# Mutating a minibinder against a bacterial DUF433 domain-containing protein

Target, a DUF433 domain-containing protein: MTLIIVAESAPLQANEDGVILVGKTRVTLDTVVAVFHQGATAEEITYRYPSLNLADVYATIAFYLKHQSEVDAYLQKRRQQSQEIRKMNQGRFDPQGLRDRLLSRRTEQEVC

Starting binder: SREALFDLIEQRIDDADNDPYGLYNIIEVFFAELGLDSLSPEVRKKIEEKMEEAEKAKLEEKYKIYYEILEILLDVLQ

Computed backbone of the complex, before any changes:
Amino acid sequence: MTLIIVAESAPLQANEDGVILVGKTRVTLDTVVAVFHQGATAEEITYRYPSLNLADVYATIAFYLKHQSEVDAYLQKRRQQSQEIRKMNQGRFDPQGLRDRLLSRRTEQEVC
Amino acid sequence: SREALFDLIEQRIDDADNDPYGLYNIIEVFFAELGLDSLSPEVRKKIEEKMEEAEKAKLEEKYKIYYEILEILLDVLQ
Repeated sequence: MTLIIVAESAPLQANEDGVILVGKTRVTLDTVVAVFHQGATAEEITYRYPSLNLADVYATIAFYLKHQSEVDAYLQKRRQQSQEIRKMNQGRFDPQGLRDRLLSRRTEQEVC
Repeated sequence: SREALFDLIEQRIDDADNDPYGLYNIIEVFFAELGLDSLSPEVRKKIEEKMEEAEKAKLEEKYKIYYEILEILLDVLQ
């Protein structure tokens, strides 16, 4: 029997923008935590973001659960950043307008 | 598939909140489900150049560039 139990670091790295990414992907800690709070399982999160490794998703959720106050503080700063970006782009670019355009394309007849 | 494309996009838009990385992850759905080969060489090159520019940009400019890429991809999707 050769199983060795070792401690492993969470698969979380901050980039040059100070944004924490999961594994070697561009999926943020913010996204994983948000979808987790919606009631999604790690498997559902990985389905939505297939670039993620399932083990990394579970490790991220575990890290969040063990470090909730620190992660919540980080996420609060991230929300402040997002509010600044929204303010700078007022009415010019927004996800709701993009969502509405995508929904219209989903139901549109394809070019003959 | 087109249905899988829209299902994933809808889920990711609802998960994102003015986050340029959220927009990036929507762009990846287009690449995964449609493939870069479905784009003309001119459109593909334009998108690739914008992706490279966004990598170097600050968060606000990243958001703008990724949104512009999504505009291009939506126009192609017709």

All structures and binding effects here were predicted rather than measured, and experiments might disagree.

## Around target Arg26 and Asp17

The first variant changed binder Asn18 to Gln and Glu55 to Lys. Asn18, in a loop, had rested against target Ser82 and Arg86, while Glu55 in helix 3 formed a salt bridge with target Arg26. Predicted binding was weaker, so the starting design remained the incumbent, the best so far and the parent of the next variant. Gln18 kept both neighbours, but Lys55 set a positive charge beside target Arg26, making repulsion the likelier cause.

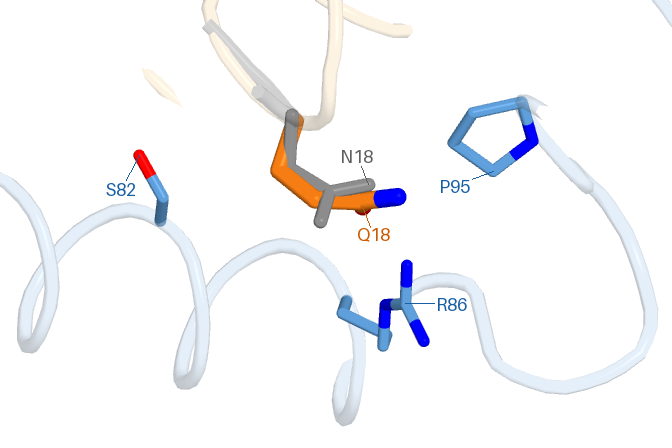
Binder Asn18 to Gln, with the old side chain gray, the new one orange, and target Ser82, Arg86 and Pro95 blue. These views use one predicted model apiece and draw its polar contacts as dashes; the text follows the consensus of the predictions, so the two can differ.

Next came binder Tyr21 to Val, Glu55 to Tyr, Leu74 to Gln and Gln78 to Arg. Tyr21 in helix 2 had hydrogen-bonded to target Asn15 and Asp17 and lain against Val19, Leu21, Arg26 and Thr28. Glu55 paired with target Arg26, Leu74 met target Leu102 and Arg105, and Gln78 grazed that same Arg105. This was a far poorer predicted binder, with no reliable placement on the target. Valine lacks tyrosine's reach and hydroxyl, though any of the four mutations could have contributed.

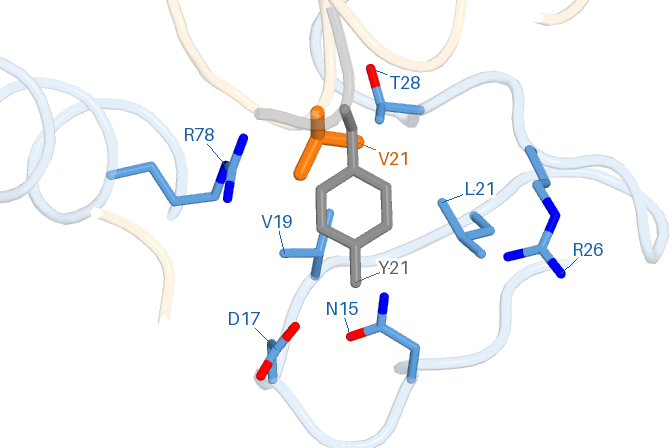
Binder Tyr21 to Val, with target Asn15, Asp17, Val19, Leu21 and Thr28.

Binder Glu3 to Asp was combined with Leu59 to Lys. Glu3 in helix 1 had paired with target Arg106, and Leu59 in helix 4 touched target Asp17 and Val19. The modelled interaction became much weaker. The shorter Asp3 lost the salt bridge and sat near target Glu110, while Lys59 hydrogen-bonded to target Gln81 but approached Arg78. Like charges probably hurt at one or both sites.

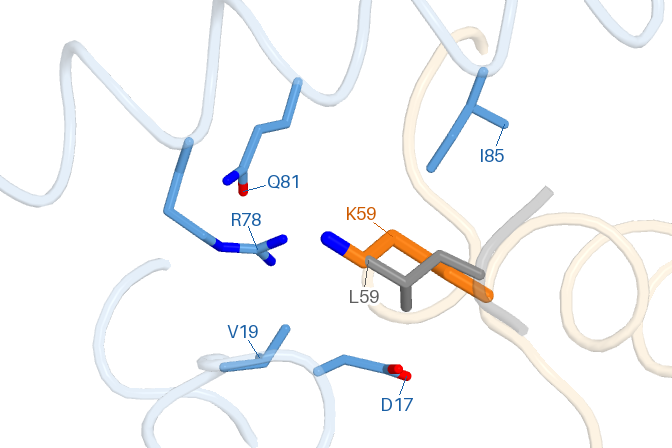
Binder Leu59 to Lys, with target Asp17, Val19, Arg78, Gln81 and Ile85.

## The rim and the region around the binder's first loop

Another variant changed binder Leu8 to Lys and Leu34 to Gly. Leu8 in helix 1 had only brushed target Tyr47 and Arg48, and Leu34 in helix 2 had no lasting partner. Predicted binding improved, and this became the incumbent. Neither new residue engaged the target steadily. Contacts shifted elsewhere, with binder Asn18 reaching target Pro95, but they did not explain the gain.

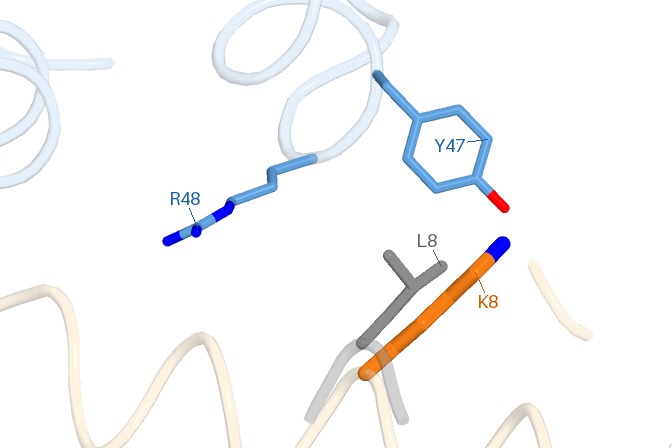
Binder Leu8 to Lys, with target Tyr47 and Arg48.

On that background, binder Asn18 to Gly accompanied Leu59 to Ile. Asn18 had touched target Pro95, and Leu59 now lay against target Asp17 and Gln81. The variant was predicted to bind better, and both mutations were kept. Ile59 retained those partners, while the Gly18 backbone hydrogen-bonded to target Ser82. Glycine's flexibility may have let the loop settle, although neither mutation was tested alone.

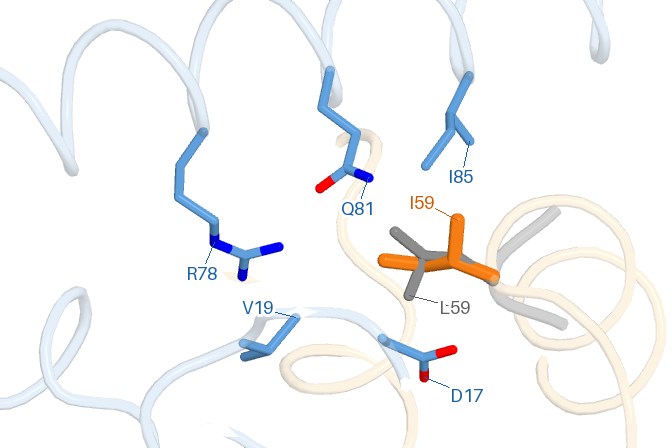
Binder Leu59 to Ile, with target Asp17, Val19, Gln81 and Ile85.

Binder Arg12 to Phe and Tyr21 to Asp followed. Arg12 in helix 1 had hydrogen-bonded to the backbone of target Arg48 and leaned on Tyr49, while Tyr21 occupied the patch around target Val19. Predicted binding was greatly reduced, and no dependable complex emerged. Phenylalanine's side chain cannot donate that hydrogen bond, and aspartate presumably suited a partly hydrophobic site beside target Asp17 poorly.

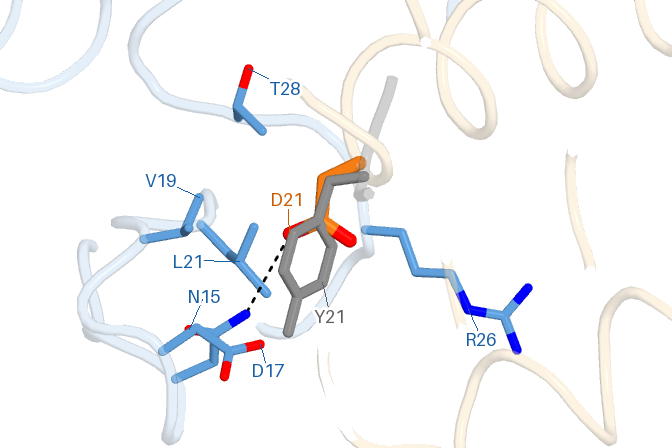
Binder Tyr21 to Asp, with target Asn15, Asp17, Val19 and Leu21.

The next pair was binder Asp17 to Tyr and Leu23 to Val. The loop aspartate had touched target Arg86 and Pro95, and Leu23 in helix 2 met target Phe93. Predicted binding was essentially unchanged, so the incumbent stayed. Tyr17 added packing against target Phe93 and a backbone hydrogen bond to Ser82, whereas Val23 lost steady contact. Gain and loss may have cancelled.

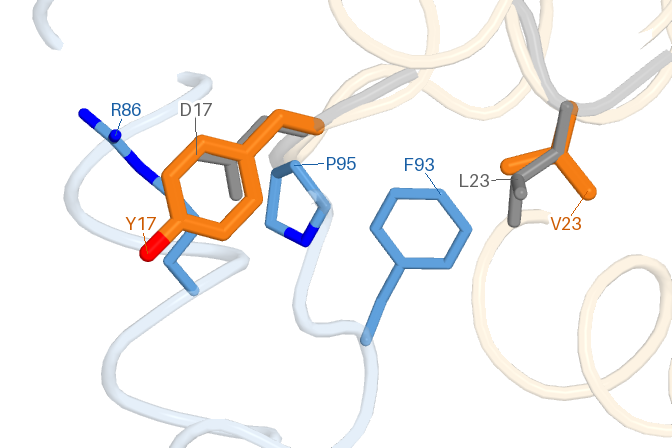
Binder Asp17 to Tyr and Leu23 to Val, with target Arg86, Phe93 and Pro95.

Four binder mutations then came together: Asp15 to Asn, Asp17 to Glu, Glu33 to Gln and Tyr67 to Arg. Asp15 had hydrogen-bonded to target Thr31, Asp17 touched target Arg86 and Pro95, Glu33 had no regular partner, and Tyr67 in helix 4 met target Arg92 and Phe93. The modelled interaction grew stronger, and all four entered the incumbent.

Glu17 formed a salt bridge with target Arg86, touched Leu98 and hydrogen-bonded to the Arg99 backbone. Arg67 lay against target Phe93 and Leu98, while Asn15 and Gln33 made little contact. Glutamate's extra methylene plausibly carried its charge within reach of the arginine, but the credit belonged to the set.

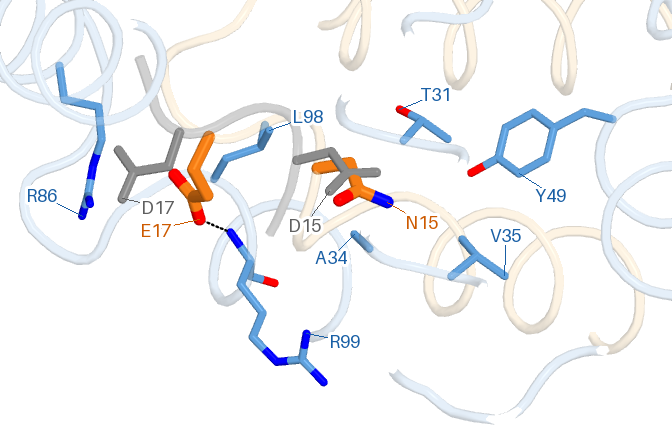
Binder Asp17 to Glu and Asp15 to Asn, with target Thr31, Tyr49, Arg86, Leu98 and Arg99.

## The target's strands and neighbouring surfaces

In helix 2, binder Pro20 to Phe was paired with Tyr21 to Trp. Pro20 had made no persistent contact, while Tyr21 still hydrogen-bonded to target Asn15 and Asp17. The variant was predicted to bind far worse and could not be positioned with confidence. Tryptophan may have fitted badly without tyrosine's hydroxyl, or replacing proline may have disturbed the start of the helix.

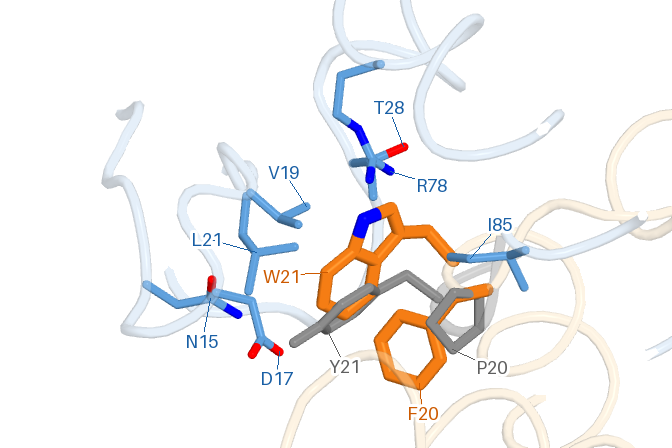
Binder Tyr21 to Trp and Pro20 to Phe, superimposed on the incumbent's pose, with target Asn15, Asp17, Val19, Arg78 and Ile85.

The next variant carried binder Asp14 to Leu, Ile59 to Arg, Lys62 to Met and Leu70 to Met. Asp14 and Lys62 had formed salt bridges with target Arg99 and Asp17, respectively. Ile59 touched target Asp17 and Gln81, and Leu70 met target Leu102. Predicted binding was much weaker. The binder shifted, Leu14 lay against target Arg99, Leu102 and Leu103, and both methionines largely disengaged. New salt bridges, including one from Arg59 to target Asp17, apparently could not make up for the lost arrangement.

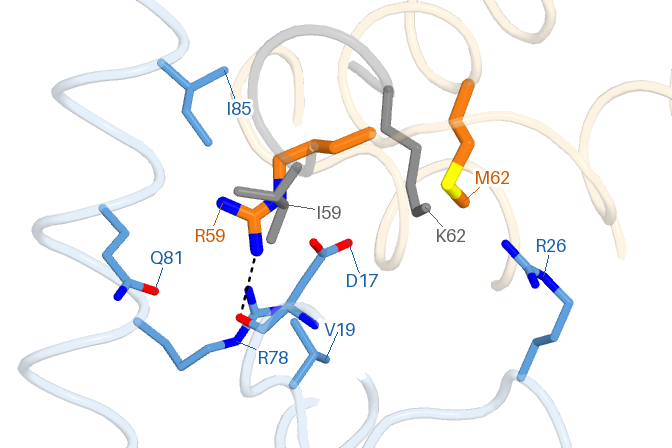
Binder Ile59 to Arg and Lys62 to Met, with target Asp17, Arg26, Arg78 and Ile85.

Binder Arg12 to Leu and Tyr21 to His altered the residues meeting target Arg48 and Tyr49 and the Val19 patch. The result was a much poorer predicted binder. Leu12 still touched target Tyr49 but lost the backbone hydrogen bond. His21 kept target Asn15, Val19 and Thr28 but lost Asp17 and Leu21. Partial imitation of the two original side chains seemed insufficient.

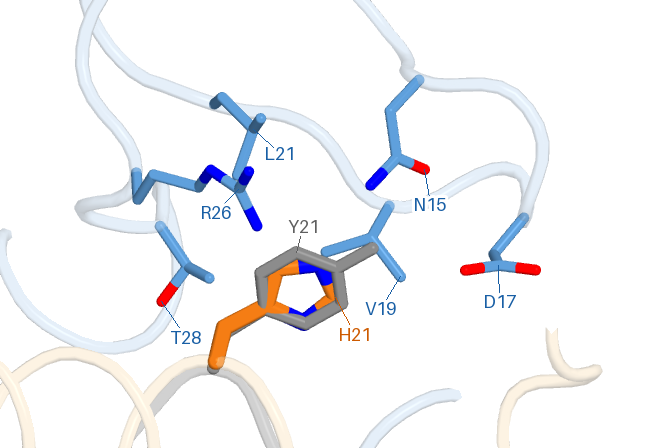
Binder Tyr21 to His, with target Asn15, Asp17, Val19, Leu21 and Thr28.

## Target Tyr49 and the arginine-rich helices

Binder Gly18 to Asn came with Asn25 to Arg. The Gly18 backbone had bonded to target Ser82, and Asn25 in helix 2 rested on target Tyr49. Predicted binding fell sharply. Yet Asn18 kept the bond, and Arg25 added contacts with target Arg26 and Val27, so the local contacts did not explain the loss. Binder Phe6, Leu23 and Glu60 each lost an interaction, suggesting that added bulk disturbed the wider fit.

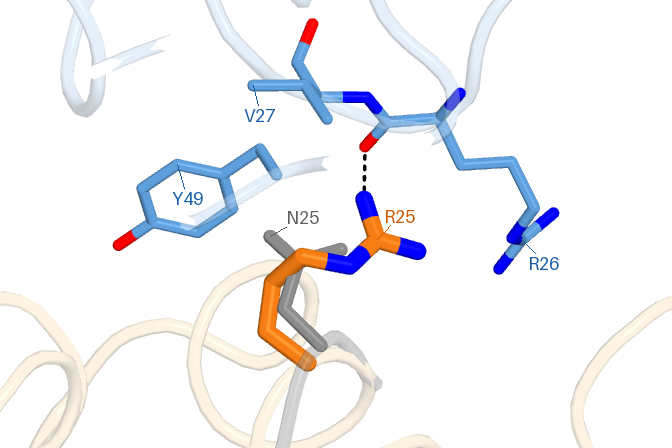
Binder Asn25 to Arg, with target Arg26, Val27 and Tyr49.

Binder Gly18 to Asn recurred alongside Arg12 to Glu, Asn25 to Gln and Leu74 to Ile. Gly18 had engaged target Ser82, Arg12 target Arg48 and Tyr49, and Asn25 that same tyrosine. Leu74 in helix 4 lay among target Arg101, Leu102 and Arg105. The modelled interaction weakened greatly. Glu12 gained a salt bridge with target Arg48 but lost the backbone bond, Gln25 made only glancing contact, and Ile74 no longer reached target Arg101. Binder Glu10 also lost its bridge to target Arg99, so several losses may have accumulated.

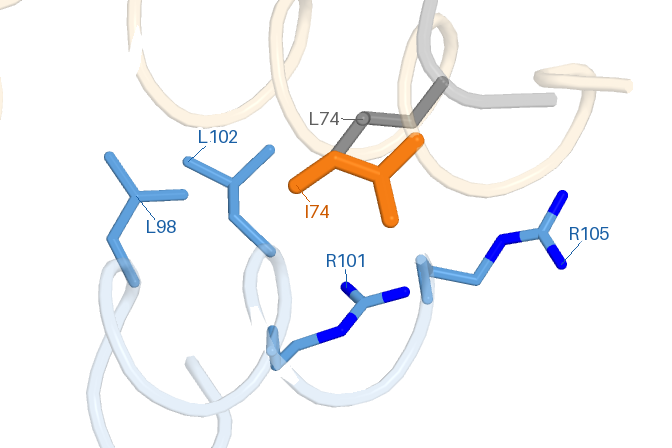
Binder Leu74 to Ile, with target Leu98, Arg101, Leu102 and Arg105.

Binder Glu60 to Leu and Leu77 to Arg lay near opposite ends of helix 4. Glu60 had touched target Ile85 and Met88, while Leu77 skimmed target Arg105. Predicted binding was reduced. Leu60 kept both hydrophobic partners, and the Arg77 backbone bonded to target Arg105. The cost may have been indirect, since binder Glu17, Lys64 and Glu68 lost packing against target Leu98, Arg92 and Phe93, respectively.

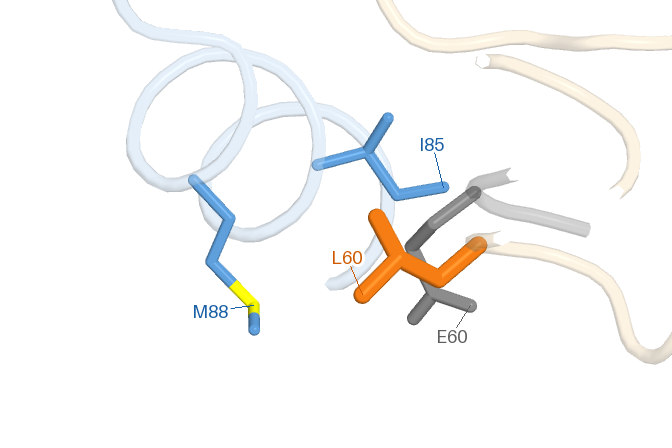
Binder Glu60 to Leu, with target Ile85 and Met88.

Binder Asn25 to Phe and Lys62 to Asp replaced a neighbour of target Tyr49 and the salt-bridge partner of target Asp17. This variant was predicted to bind much worse, and its placement was uncertain. Reversing the charge probably turned attraction into repulsion, and phenylalanine may have crowded position 25.

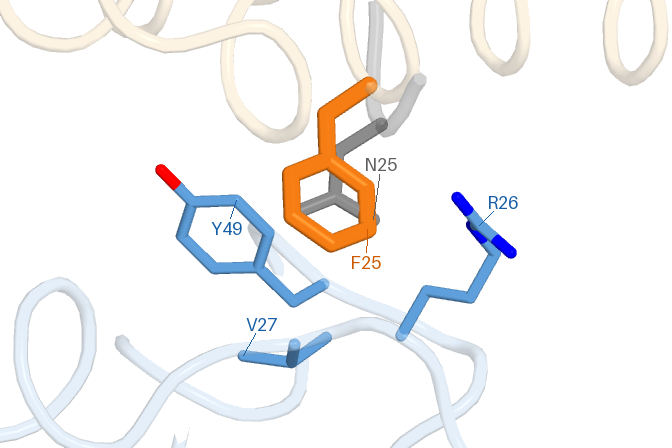
Binder Asn25 to Phe, with target Arg26, Val27 and Tyr49.

Binder Asp14 to Ala and Glu17 to Gln changed the acids paired with target Arg99 and Arg86, respectively. Predicted binding was far weaker. The binder moved, leaving Ala14 against target Pro95 and Gln17 scarcely touching the target. One or both negative charges had probably held the binder in register.

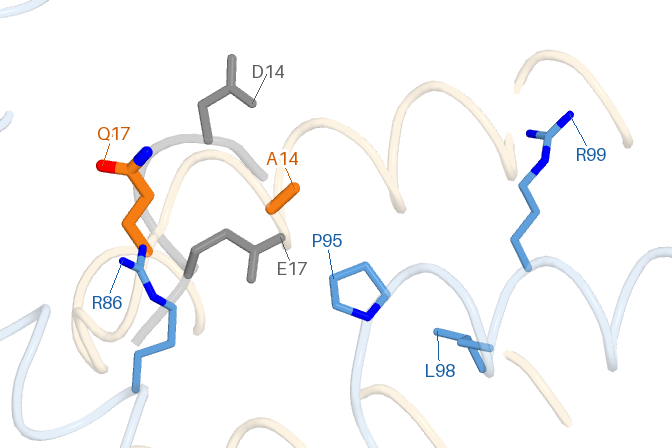
Binder Glu17 to Gln and Asp14 to Ala, with target Arg86, Pro95, Leu98 and Arg99.

## The whole interface

The best design was the eighth variant, a far better predicted binder than the start, with a confidently modelled interface. It carried Leu8 to Lys, Asp15 to Asn, Asp17 to Glu, Asn18 to Gly, Glu33 to Gln, Leu34 to Gly, Leu59 to Ile and Tyr67 to Arg.

Final binder: SREALFDKIEQRIDNAEGDPYGLYNIIEVFFAQGGLDSLSPEVRKKIEEKMEEAEKAKIEEKYKIYREILEILLDVLQ

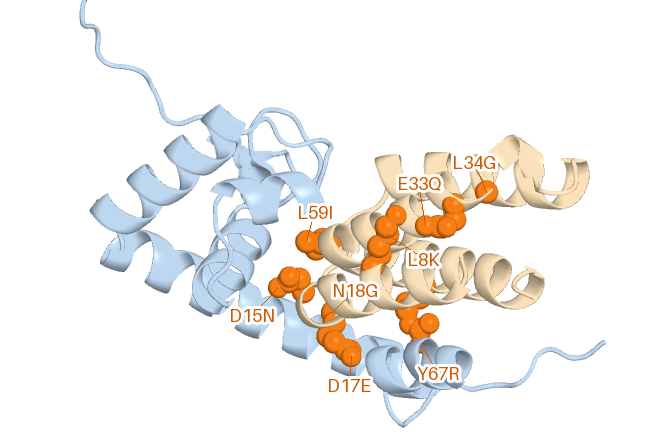
The final complex, with the target pale blue, the binder pale orange and side chains differing from the start as orange spheres.

Because mutations always came in groups, preferences at single positions remained inferences. The predictions favored acids at binder positions 7, 10, 14, 17 and 71, facing target Arg86, Arg99, Arg101 and Arg106. Beside them, hydrophobic binder residues Phe6, Ile9, Ile13, Leu23, Leu70 and Leu74 covered the surface around target Leu98, Leu102 and Arg105.

Elsewhere on the binder, they favored tyrosine at 21 for both packing and hydrogen bonding, arginine at 12 to reach the target backbone, and lysine at 62 opposite target Asp17. Glycine at 18, a compact asparagine at 25 and an aliphatic residue at 59 completed the fit. They disfavored replacing Tyr21, enlarging positions 18 and 25, neutralizing the acids at 14 and 17 together, and placing positive charges at 55 or 59 near the target's arginines.